The binder covered a broad, mostly hydrophobic surface of carbon monoxide dehydrogenase subunit G from Betaproteobacteria, formed by strands and their flanking helices and loops. Its first helix lay against the strands, while its second met mainly loops and helices. All structures and binding outcomes here were computed, not measured.

Target: MHIEKTFAVAASVDRVWAFITSPDQVGPCMPGCQHVEITGPGTYQAVISVKIGPIKTTFNFTIETVEERPPEFAVFSVKGEEGGSSSRVTAENLLTLKAIDNGNTEVTYASNVTIVGRLGKFAGGIMQKMAEHMSEQFITAFRERVETEQATNADEPAGTPIGSPGLLAALARFLRNLAAPILNLFGRDRSP

Starting 64-residue minibinder: MKKKPPSFFFYMALADTVFVALVSELSDLLDENGDGDDDLKIIKEFFEELEEFFEEFFERLRRR

Co-folded model of the target and the binder:
């Protein structure tokens, strides 16, 4: 599965690089994260315990920096394991920055994800569409923070423009559209 | 390479992988169960809660 998003940010390459690669100062951002350990140079382990619907599990993620060429290129490798078993998912995540007109930056984020097993009912590009939408929400949050910090230096206190991004709306639309394909998967055909 | 605390890019990479892992887990669960009506209810509840999970995540990211 491949996710790729390219977008412009109103900041210089060096500022975008510094922001997107700077350390977070406050503990784990992800809900369910029990801890994130720095296990060596560019290497991490994260333990994430979740209960979401019928899924109650603990994932062990190993994250490694595969390559880093400041200020323009970085690659992370991520492996997710469940309960001490072999990897359920592996991913390679790429970040590329290019200077563009007016001192702005073009950012390309790419993720190549491999799943052990089958997507089952989520095959046929459904997983891809959901993941692309989630990536768009990340991008929106990232751009808002970078451009707000730029404006704060220039003029004024961080008024956070808010938006619950379209994740909620897209998930609601996805859920409404999912029922028909799922019914077909359980042996009840619907007209194409 | 210096030790670095987690960054925004770290959390972007982790989030994509967590999302896919969770949906894959649900897919395996549904393949083991054959009741179509219960499956649709399970899927609906799962994605409602997943939505809340990632919304909380994005709220935490914005506050930093």

Each mutant was made from, and compared with, the best design so far, called the template. Substitutions always refer to the binder.

## Mutant 1

Phe46Gln, Glu49Arg and Arg62Ile altered the second helix, where Phe46 had touched target Ile52 and Ile55, and Glu49 had hydrogen-bonded to target Gly53. Predicted affinity fell. Ile62 reached target Ala141, but Gln46 shifted to target Pro54 and Arg49 made little contact, probably loosening the hold on that loop.

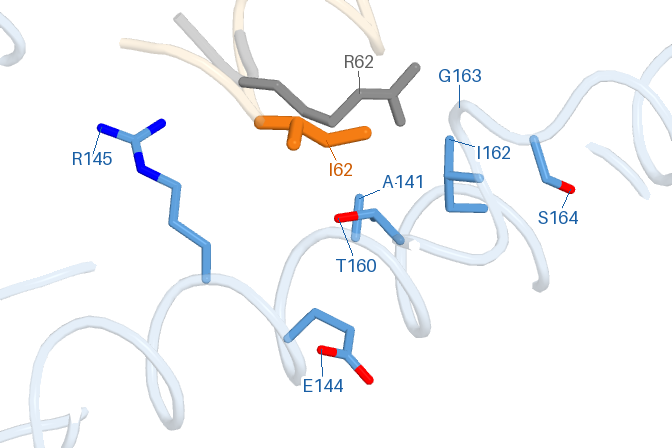
Arg62Ile near target Ala141 and Gly163, with the old side chain gray, the new one orange and target residues blue. Throughout, dashed lines are the polar contacts of just the one model drawn; the description keeps to bonds found in a majority of the models.

## Mutant 2

Glu25Trp, Phe46Ile, Phe47Lys and Arg60Trp came together. Glu25 had paired with target Arg88, and Phe47 had touched target Phe122, Met130 and Phe174. This was a poorer predicted binder. Both tryptophans found partners, but Lys47 had no stable one, suggesting that charge suited this oily patch badly.

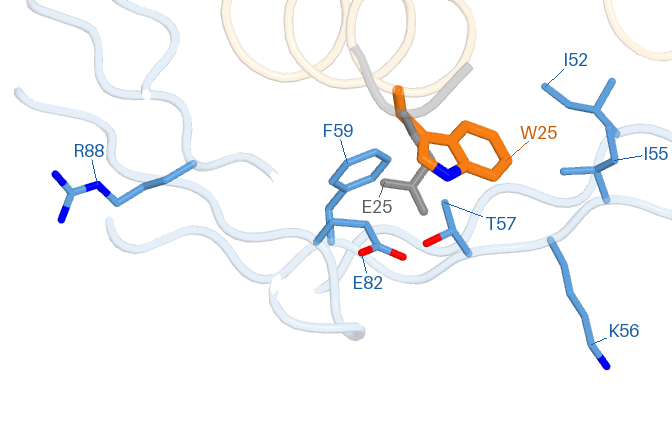
Glu25Trp near target Ile55, Phe59 and Arg88.

## Mutant 3

Lys2Ser, Val23Phe, Ser24Asp and Glu25Lys included two partners of target Arg88, Ser24 and Glu25. Predicted affinity was essentially unchanged. Asp24 met target Ile115 and Lys25 paired with target Glu82, so one salt bridge may have replaced another.

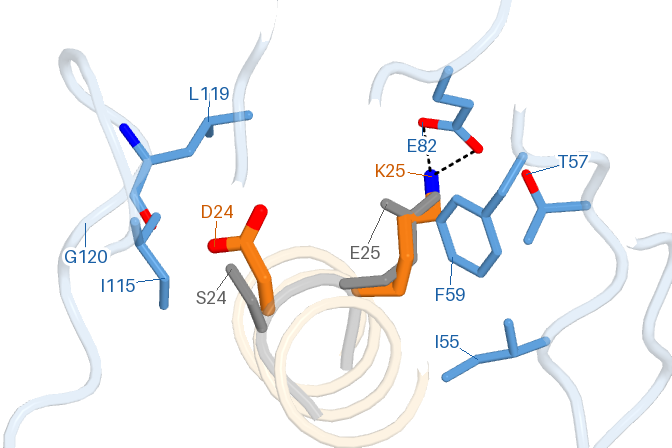
Glu25Lys and Ser24Asp near target Glu82 and Ile115.

## Mutant 4

Leu22Met, Phe47Glu, Glu51Leu and Phe58Asp replaced, among others, the rings resting on target Phe122 and Phe138. The set was predicted to diminish binding. Glu47 only grazed the target, and Asp58 instead hydrogen-bonded to the backbone of target Leu168. Carboxylates probably could not replace aromatic packing.

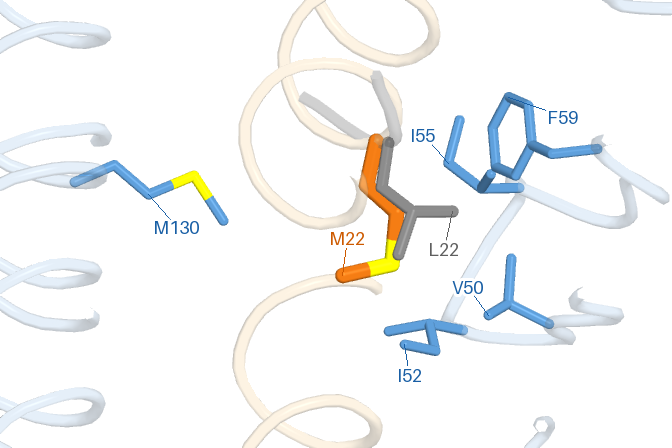
Leu22Met near target Val50, Ile52 and Phe59.

## Mutant 5

Ala15Ile and Leu61Val accompanied Asn33Gly and Gly36Ser, which lay outside the interface. Ala15 had touched target Phe138, and Leu61 target Cys29, Phe138 and Arg145. By the model, binding became less likely. Ile15 added target Met30, but Val61 met only target Val26, perhaps being too short for leucine's partners.

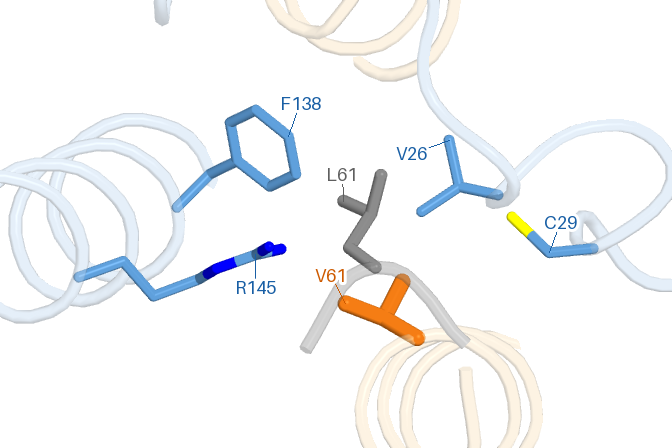
Leu61Val near target Val26, Cys29 and Phe138.

## Mutant 6

Phe9Leu, Tyr11Thr, Leu14Val and Leu22Thr shrank four first-helix residues. Tyr11 had touched target Asp24 and Cys29, and Leu14 target Met30, Ile48 and Phe61. Together they were expected to hurt. Leu9 and Thr22 stayed engaged, whereas Thr11 hardly reached the target and Val14 lost target Met30 and Ile48, a plausible cause.

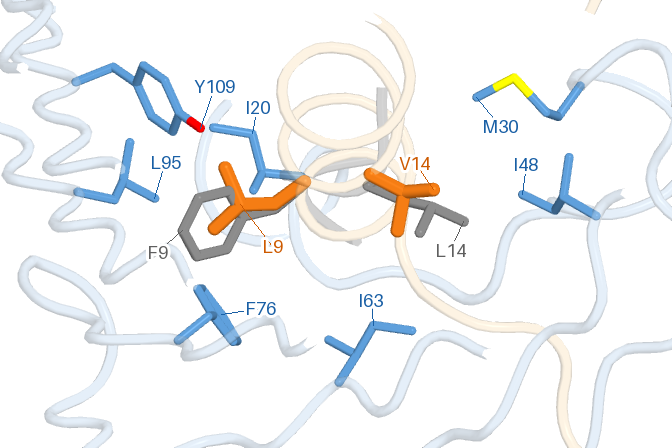
Phe9Leu and Leu14Val near target Ile20, Ile48 and Phe76.

## Mutant 7

Ala21Val, Phe46Leu and Glu51Tyr changed residues lying on target Phe59, Ile52 and Leu168, respectively. Predicted affinity dropped. Val21 kept its partners and Tyr51 found target His133 and Leu171, but Leu46 left target Ile52 and Ile55, which may have needed the ring's reach.

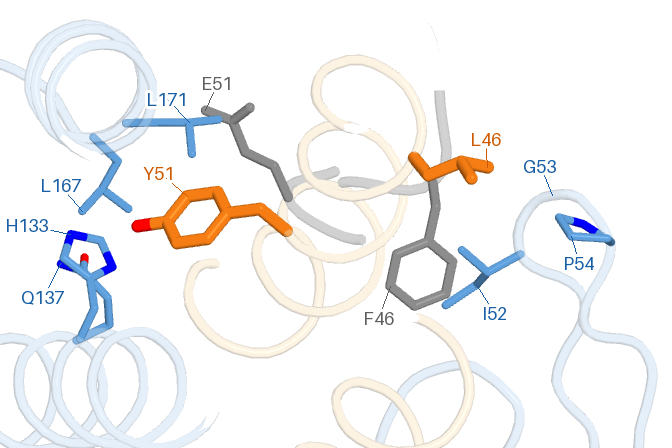
Glu51Tyr and Phe46Leu near target Pro54, His133 and Leu171.

## Mutant 8

Lys4Pro, Pro5Lys and Pro6Met rewrote the loop touching target Pro23, Val36 and Tyr44, while Asp16Tyr replaced a hydrogen-bond partner of target Tyr109. This better predicted binder became the template. Tyr16 nestled among target Tyr109, Met134 and Phe138 and hydrogen-bonded to target Ser135, while Met6 met target Val36, Ile38 and Tyr44. A ring with a polar tip probably suited the pocket better than a charge, though the loop may also have contributed.

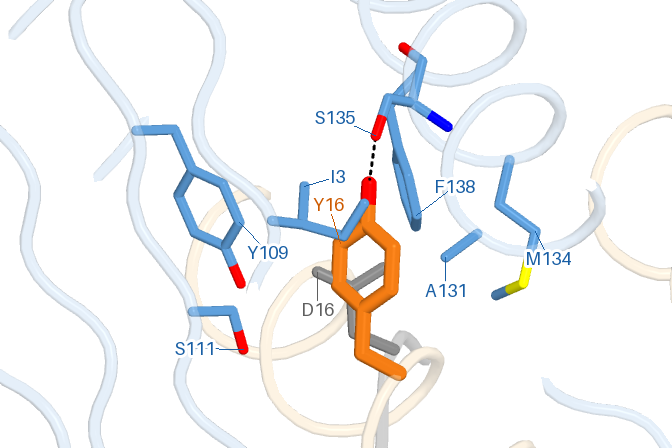
Asp16Tyr near target Tyr109, Met134, Ser135 and Phe138.

## Mutant 9

Thr17Ala, Phe19Leu, Glu25Lys and Phe57Val followed. Thr17 had reached target Val89, Phe19 target Met134, and Phe57 target Cys29, Met30, Pro31 and Phe138. The model rated binding less likely. Lys25 paired with target Glu82, but Ala17 and Leu19 lost the partners just named and Val57 kept only target Pro31. Lost packing probably outweighed the salt bridge.

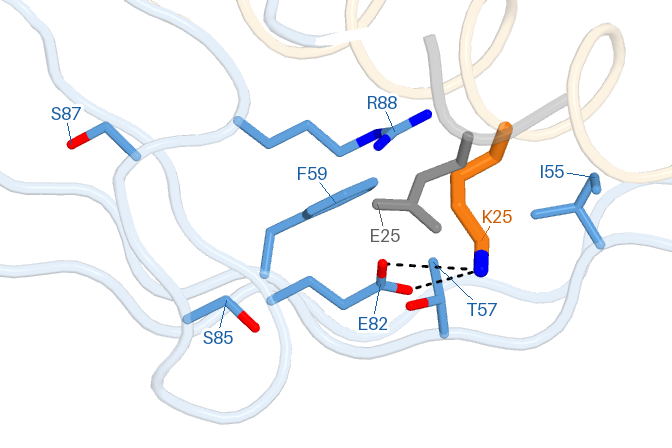
Glu25Lys near target Ile55, Glu82 and Arg88.

## Mutant 10

Phe8Leu, Leu22Ile, Glu56Asp and Leu61Asn spanned both helices. Phe8 had sat among target Phe19, Phe138 and Phe142, with Leu61 also on target Phe138. Predicted affinity fell sharply. The binder could not be placed reliably, leaving no contacts to interpret; disruption around that aromatic cluster was one possibility.

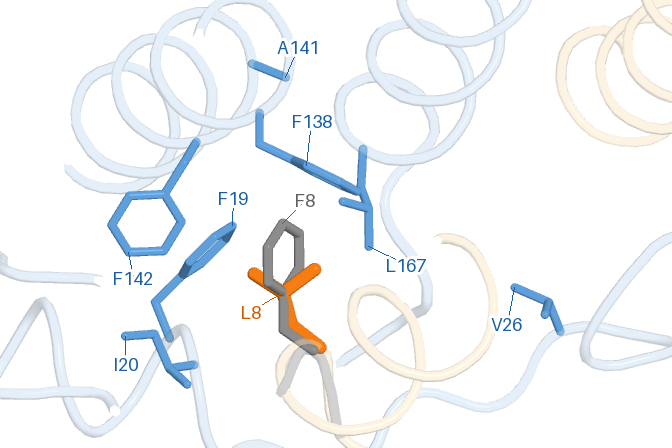
Phe8Leu with target Phe19, Phe138 and Phe142.

## Mutant 11

Tyr11Phe, Met12Val, Ala15Ser and Asp31Gly lay along the first helix. Tyr11 had touched target Val26 and Cys29, and Met12 and Ala15 target Phe138. A poorer predicted binder resulted. Val12 kept its partners, but Phe11 lost target Val26 and Ser15 made little contact. Packing probably suffered, and glycine may have destabilized the helix.

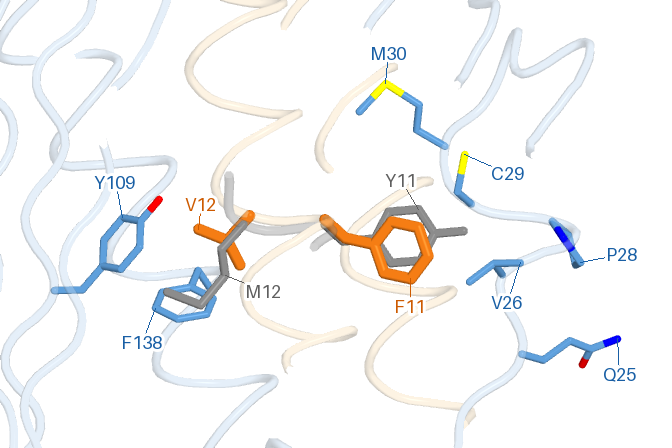
Tyr11Phe and Met12Val near target Val26, Cys29 and Phe138.

## Mutant 12

Phe9Leu, Leu22Thr and Phe53Tyr changed residues resting on target Phe76, Ile52 and Pro31, respectively. Predicted affinity rose, and this became the template. Leu9 and Thr22 kept those partners, while Tyr53 preserved its packing and added a hydrogen bond to the backbone of target Pro31. That bond was a plausible reason, though never isolated. Leu9 and Thr22 had also appeared in mutant 6, so sharing in a loss had not made them intolerable.

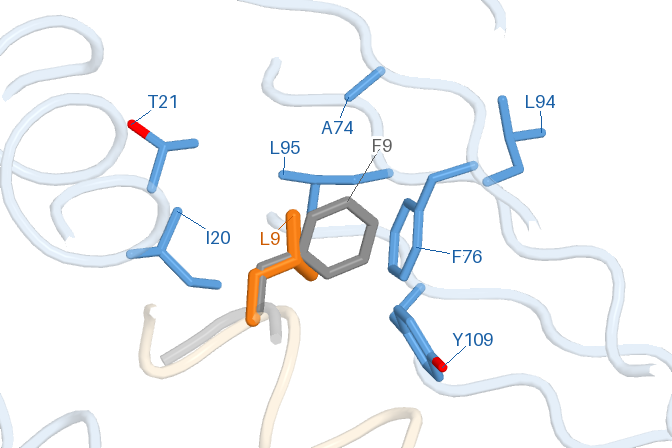
Phe9Leu near target Ile20, Phe76, Leu95 and Tyr109.

## Mutant 13

Glu25Lys, Ser27Asp and Phe57Val replaced partners of target Arg88, Leu119 and Phe138, respectively. They were predicted to diminish binding. Lys25 paired with target Glu82, and Asp27 hydrogen-bonded to target Gly120 and Lys121. Val57 again held only target Pro31, suggesting that the missing ring mattered.

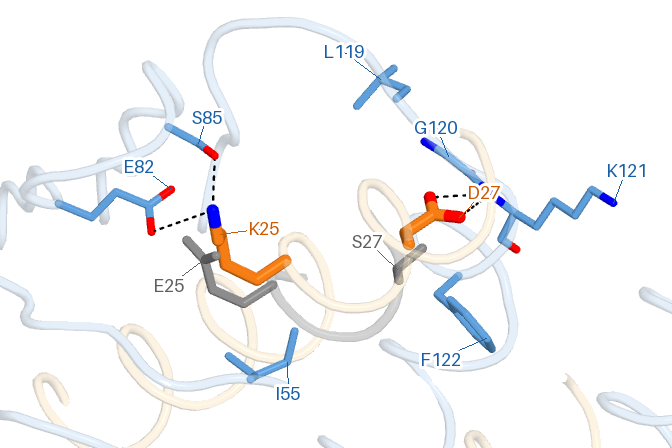
Glu25Lys and Ser27Asp near target Glu82, Gly120 and Lys121.

## Mutant 14

Leu9Met, Asp28His, Phe46Tyr and Arg64His were combined. Leu9 had touched target Ile20, Phe76, Leu95 and Tyr109, and Asp28 had paired with target Arg88. This was a far poorer predicted binder. Tyr46 kept its partners, but Met9 lost target Leu95 and Tyr109, and His28 lost the salt bridge. Either loss could have contributed.

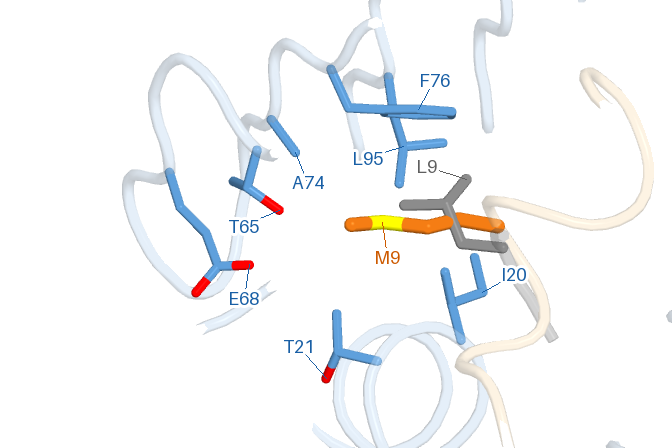
Leu9Met near target Ile20, Thr21, Phe76 and Leu95.

## Mutant 15

Val23Phe, Ser27Asp and Asp28Lys changed two residues touching target Phe122 and one paired with target Arg88. The combination was expected to hurt. Phe23 and Asp27 both left target Phe122, and Lys28 scarcely met the arginine, probably repelled by its like charge.

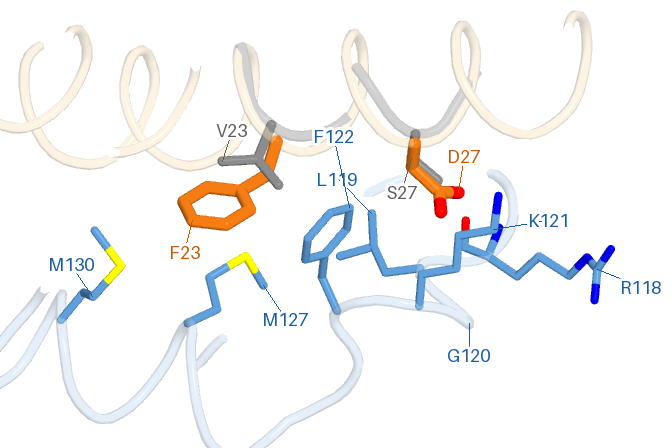
Ser27Asp and Val23Phe near target Leu119, Phe122 and Met127, with the old binder overlaid on the new pose.

## Mutant 16

Pro4Leu, Leu26Met and Phe57Val replaced partners of target Val36, Phe122 and Phe138, respectively. Predicted affinity declined. Leu4 gained a backbone hydrogen bond to target Cys29, and Met26 kept its contacts. Val57 lost target Cys29 and Phe138, again a likely cause, although never tested alone.

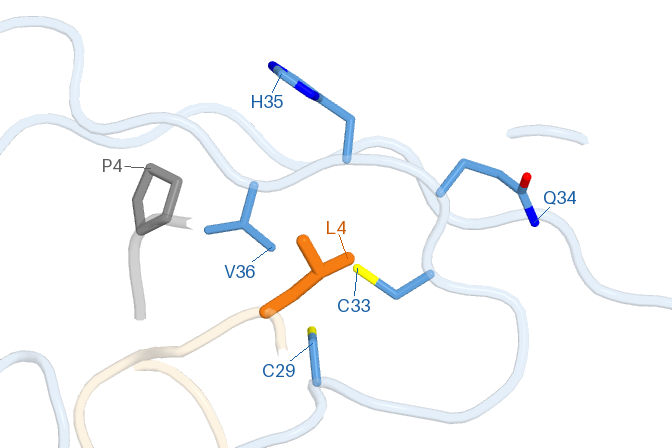
Pro4Leu near target Cys29, His35 and Val36, with the old binder overlaid on the new pose.

## Mutant 17

Thr22Phe, Glu25Phe and Ser27Tyr put rings where polar residues had met target Ile52, Arg88 and Leu119. By the model, binding became much less likely. All three rings found packing, but the salt bridge from position 25 and the hydrogen bond from position 27 vanished. Those losses, perhaps with crowding, may have explained the drop.

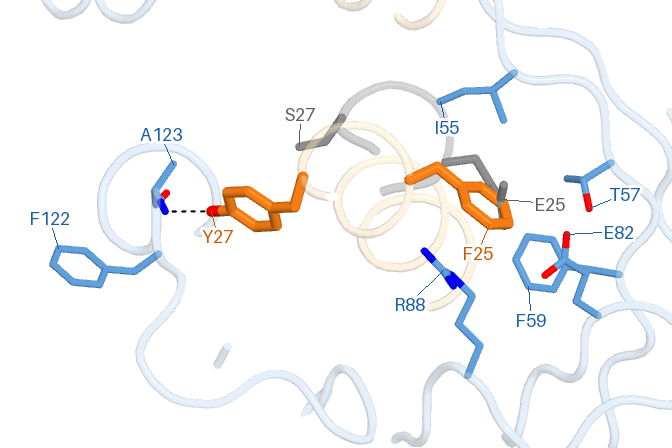
Glu25Phe and Ser27Tyr near target Phe59, Arg88 and Phe122.

## What the predictions favored

Mutant 12 was the best design and a far better predicted binder than the start. It carried Lys4Pro, Pro5Lys, Pro6Met, Phe9Leu, Asp16Tyr, Leu22Thr and Phe53Tyr.

Final sequence: MKKPKMSFLFYMALAYTVFVATVSELSDLLDENGDGDDDLKIIKEFFEELEEYFEEFFERLRRR

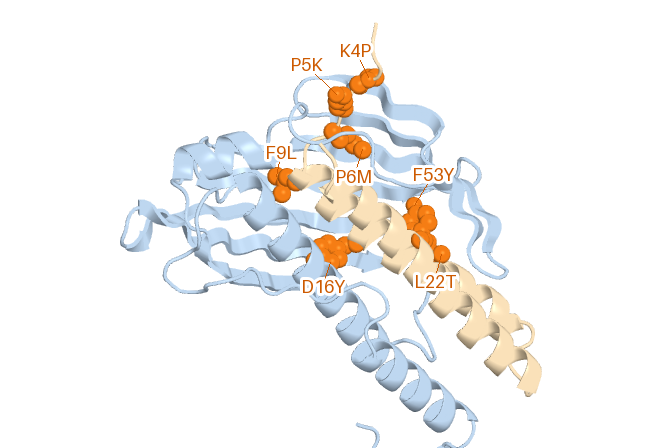
The final complex, with the target pale blue, the binder pale orange and side chains differing from the start as orange spheres.

Because substitutions came in groups, preferences at single positions remained inferences. In the binder's first helix, the predictions favored a hydrophobic face: Phe8 in the target's aromatic cluster, Leu9 and Leu14 against its strands, and Phe19 among its methionines. In the second, they favored rings at binder positions 46, 47, 57 and 58, with leucine at 61. Tyrosine suited binder positions 16 and 53, where it could both pack and hydrogen-bond.

Near target Arg88 and Leu119, the predictions favored small polar binder residues, notably Ser27 and Asp28, while position 25 accepted lysine in one combination. The changes to avoid were shrinking binder positions 8, 57 or 61, charging 47 or 58, removing the acid at 28, and placing rings at 22, 25 and 27 together.